# Shaping a nanobody against the ribonuclease VapC

A leucine at the end of a helix offers a nonpolar foothold on the bacterial ribonuclease VapC, among small alanines and several arginines. We follow a nanobody as its side chains are swapped against this surface. Structures and outcomes alike come from computation, and experiments might tell a different story.

Target sequence: MRRVFLDTNVLLCAALQPDPRSDAARALLARGGVISVQVLNEFTAVARRKLRRPWPEVGRALAAIRTLCPAPQPLTLAVHDAALGLAETLGYTIDDALILASALEAGCDTLLSQDLQDGQMIEGRLTIRNPFAAP

Starting nanobody: QVQLVESGGGLVQAGDSLRLSCAASGLTPSIAALGWFRQAPGREREFVASIKLRDGRTYGTDSVKGRFAISRDNAKNTMYLQMNSLKPEDTAVYYCAAVDFGPYGSFELYWGQGTQVTVSS

Numbering is sequential along each chain and follows no antibody scheme. The leucine is the target's Leu68. At the start, the binder's CDR3 loop sets Val99 and Phe101 against it, while Phe107 lies among nearby nonpolar target residues. In CDR2, Ser50 meets the target's Thr67, and Tyr59 meets its Pro70 and Ala71.

Swaps always refer to the binder. Each trial is compared with the parent sequence, meaning the best design so far.

## Trial 1: K52G and G102T

Together, K52G in CDR2 and G102T in CDR3 are predicted to impair binding severely. In the parent, Lys52 only grazes the target, while the Gly102 backbone hydrogen-bonds to the target's Arg26. The variant has no reliable pose, leaving either swap a possible cause, and is dropped.

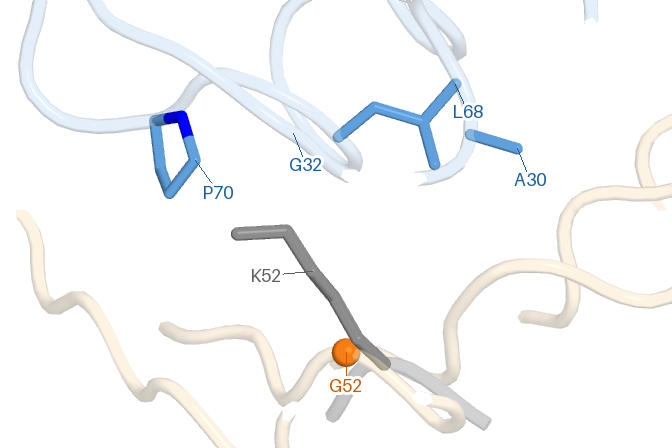
K52G near Ala30, Gly32, Leu68 and Pro70, with the old side chain gray, the new one orange and target residues blue. Each close-up shows one of several predicted models, with close polar atoms joined by dashes; only those that persist from model to model count as bonds in the text.

## Trial 2: P103A

P103A, in CDR3, is predicted to leave binding about the same. The proline hardly reaches the target's Arg26, whereas the alanine hydrogen-bonds to it through its backbone. The binder's Gly105 meanwhile loses a backbone bond to the target's Leu16, so gains and losses may cancel. The parent sequence stays.

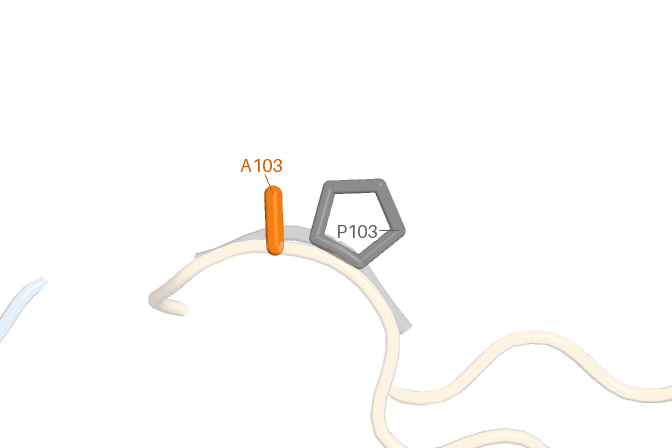
P103A, with no target residue near enough to be drawn.

## Trial 3: F101D and P103W

The CDR3 pair F101D and P103W is predicted to diminish binding and is set aside. Phe101 had rested on the target's Arg26, Ala30 and Leu68; the variant cannot be placed with confidence. Aspartate seems a poor substitute on this largely nonpolar patch, though the bulky tryptophan may also matter.

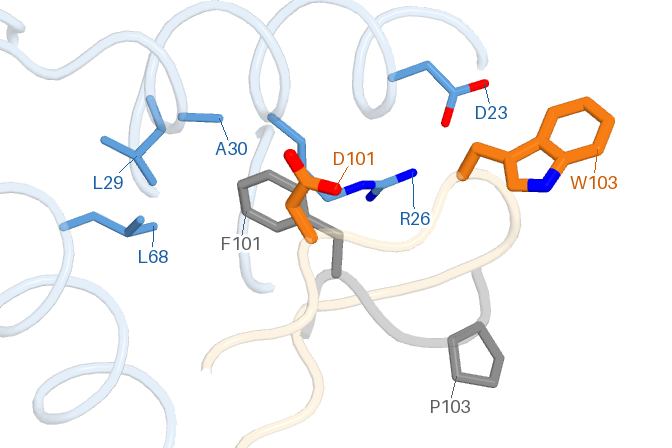
F101D and P103W beside the target's Asp23, Arg26, Leu29, Ala30 and Leu68.

## Trial 4: L109I

L109I, in CDR3, is predicted to boost binding. Leucine only skims the target's Arg60, Ala63 and Ala64, while isoleucine settles against them, and the binder's Trp111 now reaches Ala63 too. Branching closer to the backbone probably suits this stretch of helix, even though the binder's Gly105 loses its backbone bonds to the target's Leu16 and Gln17. This variant becomes the parent sequence.

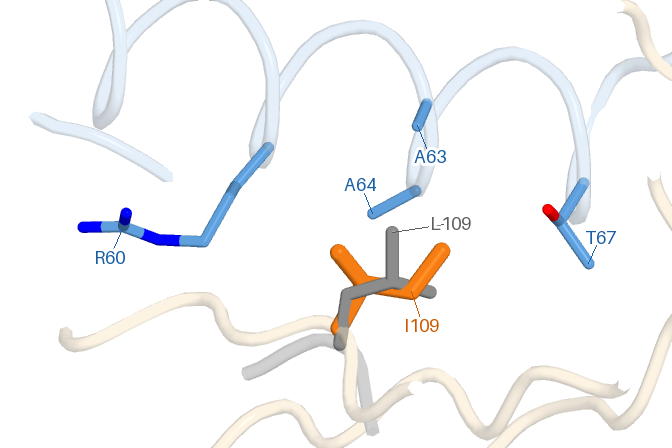
L109I against the target's Arg60, Ala63, Ala64 and Thr67.

## Trial 5: F107W

With F107W in CDR3, the design is predicted to bind less well. Phenylalanine nestles among the target's Ala15, Leu29, Ala61, Ala64 and Ile65. Tryptophan keeps these neighbors, adds Ala14 and hydrogen-bonds to the Ala15 backbone. The contacts do not explain the decline, though the larger ring may crowd the space. Phe107 is retained.

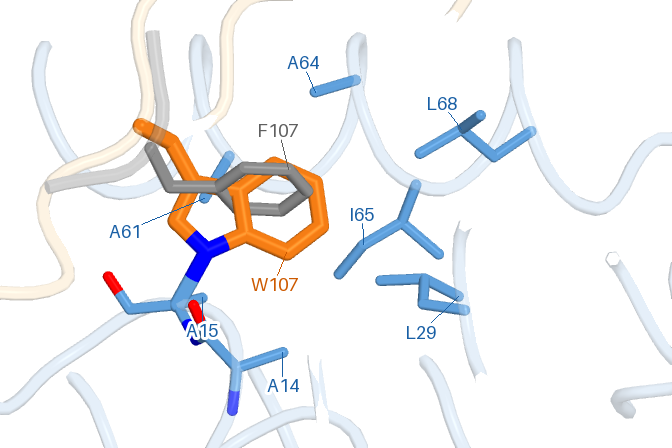
F107W among the target's Ala14, Ala15, Leu29, Ala61, Ala64, Ile65 and Leu68.

## Trial 6: K52L and G102E

Combining K52L with G102E is predicted to impair binding. Leucine firms up the lysine's faint contact with the target's Leu68, and glutamate preserves the glycine's backbone bond to the target's Arg26 without forming a salt bridge. The binder's Arg57 also gains a bond to the target's Arg31 backbone. Nothing here accounts for the loss, and neither swap is kept.

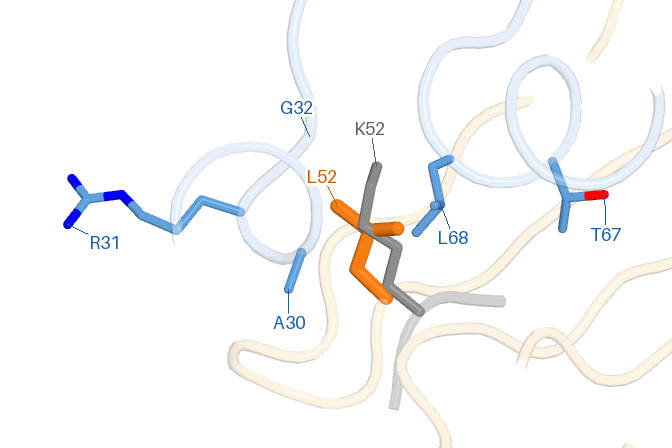
K52L beside the target's Ala30, Arg31, Gly32, Thr67 and Leu68.

## Trial 7: Y104V and I109Y

Y104V and I109Y, both in CDR3, are predicted to diminish binding. Valine rests on the target's Pro18 and Ser22, where tyrosine made little contact. Tyr109 keeps isoleucine's partners and adds a hydrogen bond to the target's Thr67, but the binder's Phe37 and Trp111 leave the target's Ala63. The larger ring may displace them, although neither swap is isolated. The parent sequence stands.

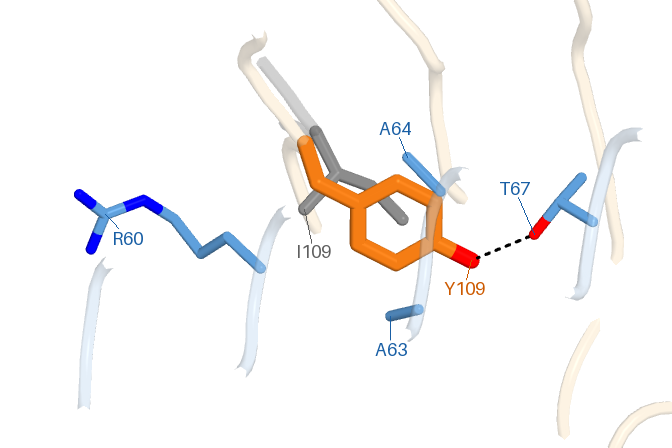
I109Y with the target's Arg60, Ala63, Ala64 and Thr67.

## Trial 8: Y59S and F107Y

The pairing of Y59S in CDR2 with F107Y in CDR3 is predicted to impair binding. Serine keeps contact with the target's Pro70 but loses Ala71. Tyr107 hydrogen-bonds to the target's Ala61 backbone while giving up Leu29 and Ile65. Both positions shed nonpolar contact, so either could be responsible, and both revert.

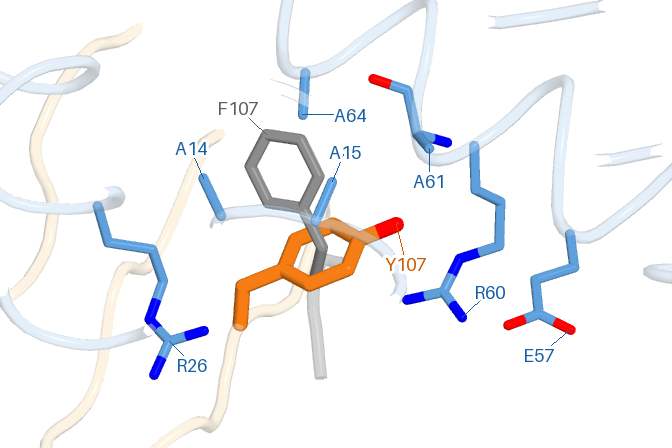
F107Y near the target's Ala14, Ala15, Arg26, Arg60, Ala61 and Ala64.

## Trial 9: A32K and G105P

A32K in CDR1, together with G105P in CDR3, is predicted to improve binding. The binder's Ala32 scarcely meets the target's Leu68, whereas the longer lysine lies against the target's Ala30. Proline gives up glycine's backbone bond to the target's Arg26 and only brushes that residue. New packing or a stiffer loop could explain the gain, but the credit cannot be divided. Both swaps enter the parent sequence.

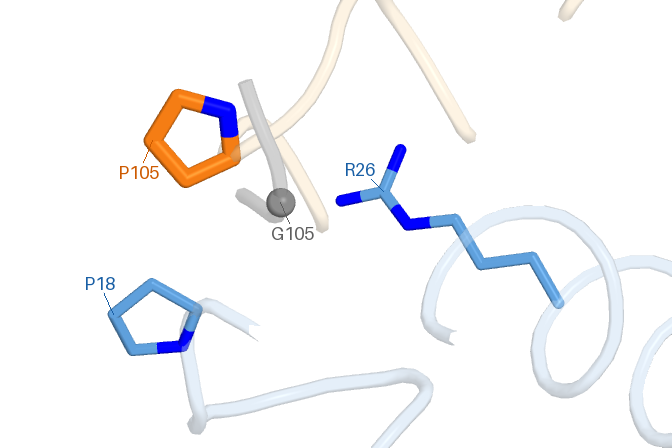
G105P near the target's Pro18 and Arg26.

## Trial 10: Y59S

On its own, Y59S is predicted to diminish binding, so tyrosine stays. The ring spans the target's Pro70 and Ala71, while serine reaches only Pro70. Aromatic rings stack well on proline, and a small polar side chain probably covers too little of this loop. This swap may also account for some or all of the loss in trial 8.

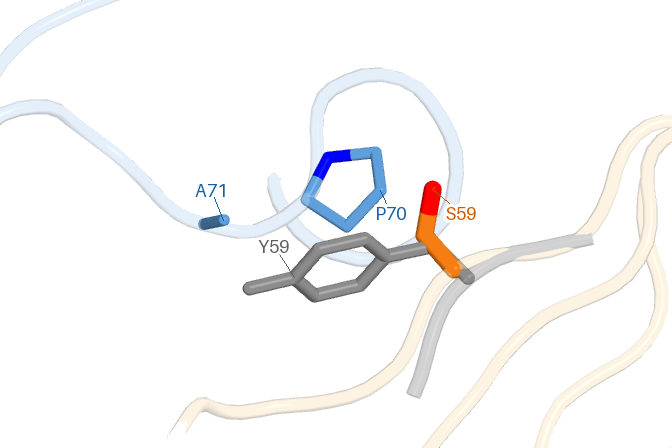
Y59S beside the target's Pro70 and Ala71.

## Trial 11: I109Q

Binding is predicted to diminish with I109Q. Glutamine still touches the target's Ala63 and Ala64 and gains a hydrogen bond to Thr67, but loses isoleucine's contact with Arg60. In the binder's framework, Phe37 leaves the target's Ala63 and Phe47 leaves its Arg66. The polar bond apparently cannot repay the lost packing, and Ile109 remains.

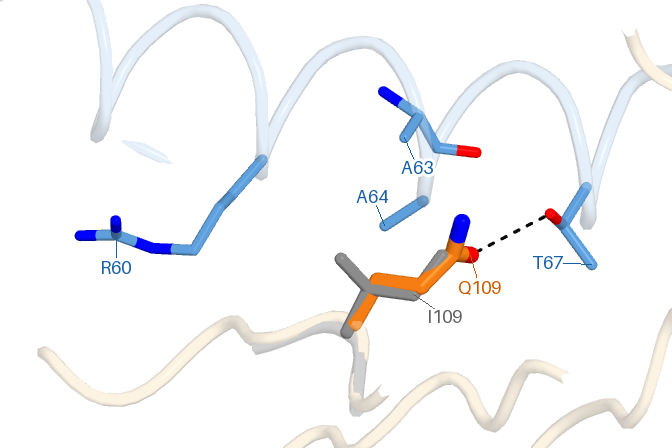
I109Q against the target's Arg60, Ala63, Ala64 and Thr67.

## Trial 12: Y59F and F107D

Y59F with F107D is predicted to impair binding sharply, and no dependable pose emerges. The first swap removes only a hydroxyl from the ring covering the target's Pro70 and Ala71. The second puts a charge where phenylalanine met the target's Leu29, Ile65 and nearby alanines. Stripping water from a carboxylate is costly, making it the likelier, though unproven, cause. The pair is discarded.

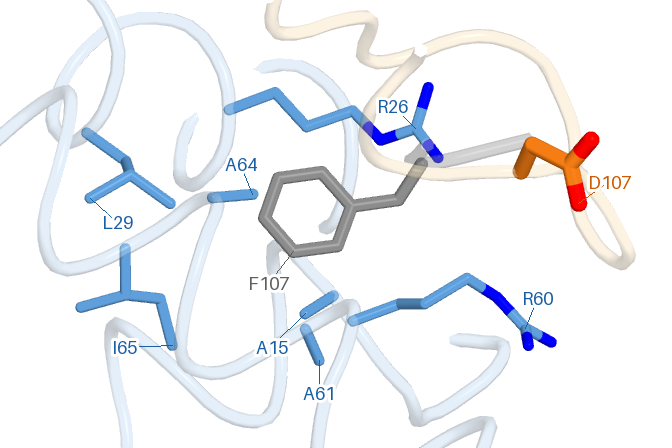
F107D laid onto the parent's pose, near the target's Ala15, Leu29, Ala61, Ala64 and Ile65.

## Trial 13: S50A and Y104W

S50A in CDR2 and Y104W in CDR3 are predicted to diminish binding greatly. Alanine still touches the target's Thr67 but loses serine's hydrogen bond to its backbone. Tryptophan covers the target's Pro18, Ser22 and Arg26, as tyrosine does in the current parent, but lacks its bond to the Gln17 backbone. The binder's Tyr59 also slips off the target's Ala71. Either lost bond may matter, and the parent sequence is unchanged.

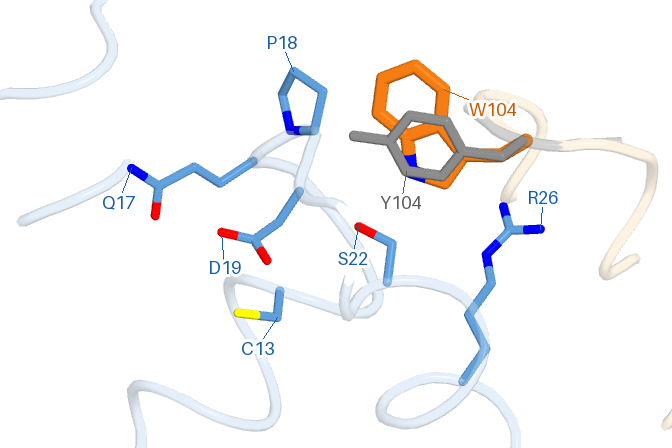
Y104W beside the target's Gln17, Pro18, Asp19, Ser22 and Arg26.

## Trial 14: K52W and Y59I

Made together in CDR2, K52W and Y59I are predicted to impair binding heavily. Lys52 had skimmed the target's Arg31, Gly32 and Leu68, while Tyr59 covered its Pro70 and Ala71. Added bulk at one position or the missing ring at the other could be at fault, but the pose is too uncertain to tell. Neither is carried forward.

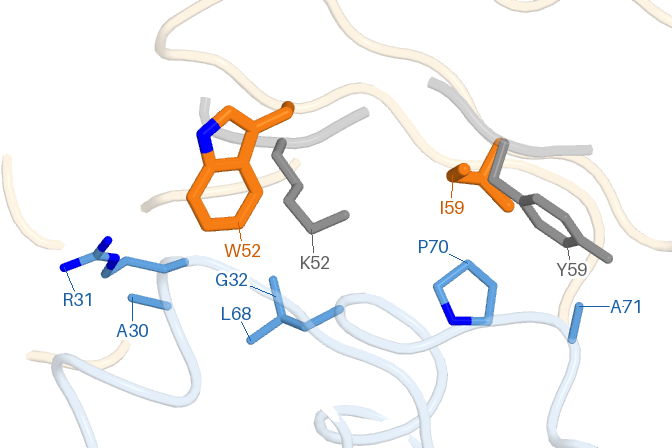
K52W and Y59I near the target's Ala30, Arg31, Gly32, Leu68, Pro70 and Ala71.

## Trial 15: I109D

I109D alone is predicted to diminish binding drastically and is rejected. Isoleucine's packing on the target's Arg60, Ala63 and Ala64 gives way to a model with no trustworthy pose. A nearby arginine might seem to invite an acid, but the results at this position suggest a surface that prefers compact hydrocarbon.

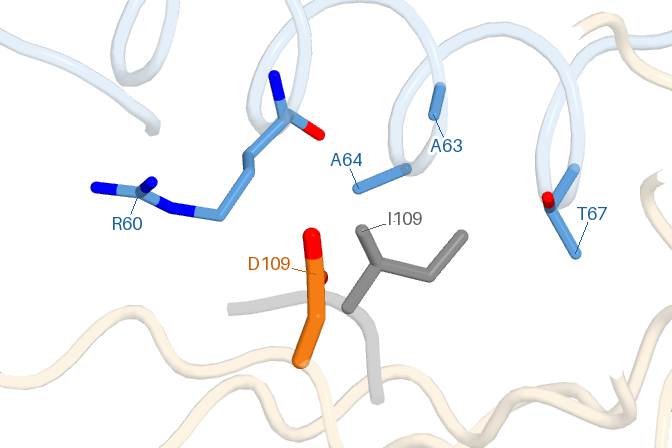
I109D with the target's Arg60, Ala63, Ala64 and Thr67.

## Trial 16: V99N

The CDR3 swap V99N is predicted to impair binding by a wide margin. Valine fits against the target's Ala64, Thr67 and Leu68. Asparagine keeps Ala64 and hydrogen-bonds to Thr67, but loses Leu68. Although neighboring binder residues find new contacts, an amide probably sits poorly in this nonpolar center. Val99 stays.

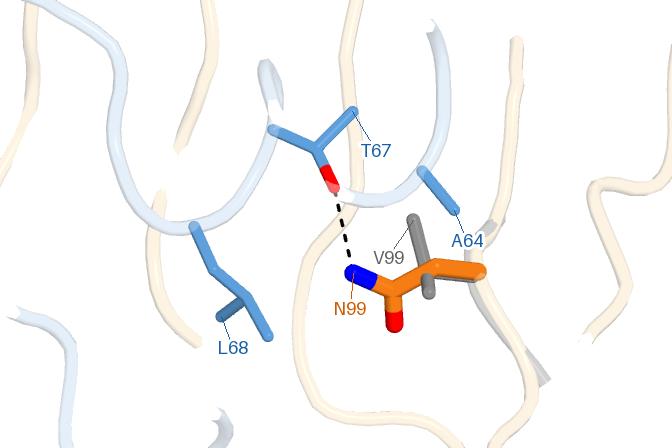
V99N against the target's Ala64, Thr67 and Leu68.

## Trial 17: A33K and F101M

A33K in CDR1 plus F101M in CDR3 is predicted to diminish binding steeply, leaving no credible pose. In the parent, Ala33 and Phe101 both touch the target's Leu68, and the ring extends over Arg26, Leu29 and Ala30. Lysine may not fit, or flexible methionine may replace the ring poorly. Both swaps are dropped.

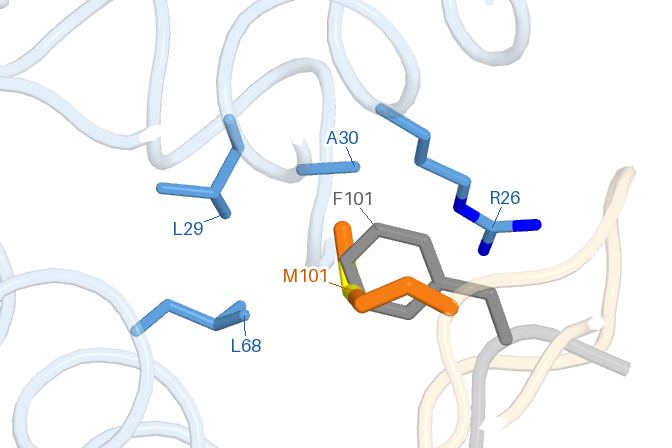
F101M beside the target's Arg26, Leu29, Ala30 and Leu68.

## Trial 18: K52N and R54V

The CDR2 swaps K52N and R54V are predicted to boost binding. Where lysine made only glancing contacts, asparagine hydrogen-bonds to the backbone of the target's Ala30. Valine rests on that same alanine and replaces an arginine that lay close to the target's positively charged Arg31. Less repulsion and a closer fit plausibly both contribute, though neither swap is tested alone. Both are kept.

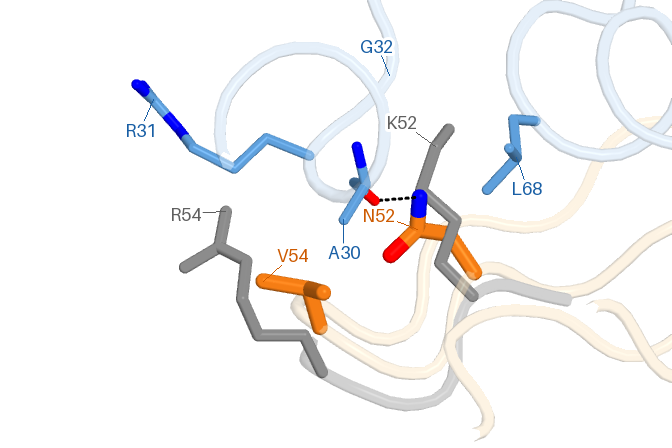
K52N and R54V near the target's Ala30, Arg31, Gly32 and Leu68.

## The resulting design

The best design comes from trial 18 and carries A32K, K52N, R54V, G105P and L109I. It is predicted to bind far better than the starting nanobody, and its interface is modelled with confidence.

Its sequence: QVQLVESGGGLVQAGDSLRLSCAASGLTPSIKALGWFRQAPGREREFVASINLVDGRTYGTDSVKGRFAISRDNAKNTMYLQMNSLKPEDTAVYYCAAVDFGPYPSFEIYWGQGTQVTVSS

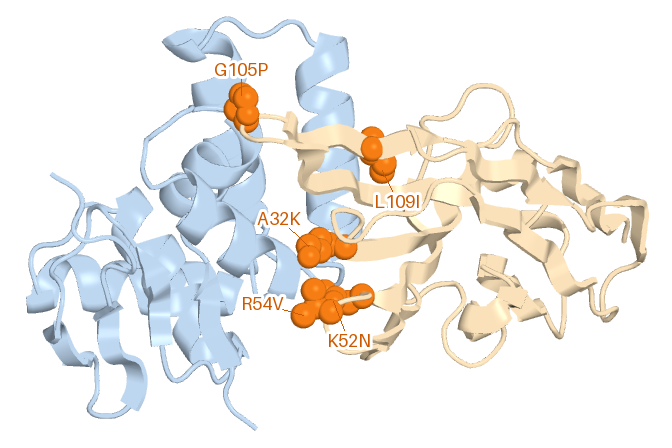
The whole complex, with the target pale blue, the binder pale orange and side chains that differ from the start as orange spheres.

## What VapC wants from a binder

The predictions favor a closely fitted nonpolar core. Single swaps support valine at binder position 99, against the target's Ala64, Thr67 and Leu68; phenylalanine at 107, near its Leu29 and Ile65; and isoleucine at 109, along its Arg60, Ala63 and Ala64. They also favor tyrosine over serine at 59, covering the target's Pro70 and Ala71. The binder's Phe101 appears to belong to the core too, though it is only changed alongside other residues.

Around the core, the favored design hydrogen-bonds to the target's backbone, with Ser50 reaching Thr67, Asn52 reaching Ala30 and Tyr104 reaching Asp19. The binder's own backbone at Gly102 and Ser106 engages the target's Arg26. Neutral residues at binder positions 52 and 54, along with Lys32 and Pro105, are favored on the evidence of paired swaps only.

The predictions argue against acids or amides in the core, a larger ring at 107 and, more tentatively, positive charge beside the target's Arg31. At binder positions 99, 107 and 109, every swap that adds a hydrogen bond comes with weaker predicted binding, which suggests that shape and nonpolar fit matter most there.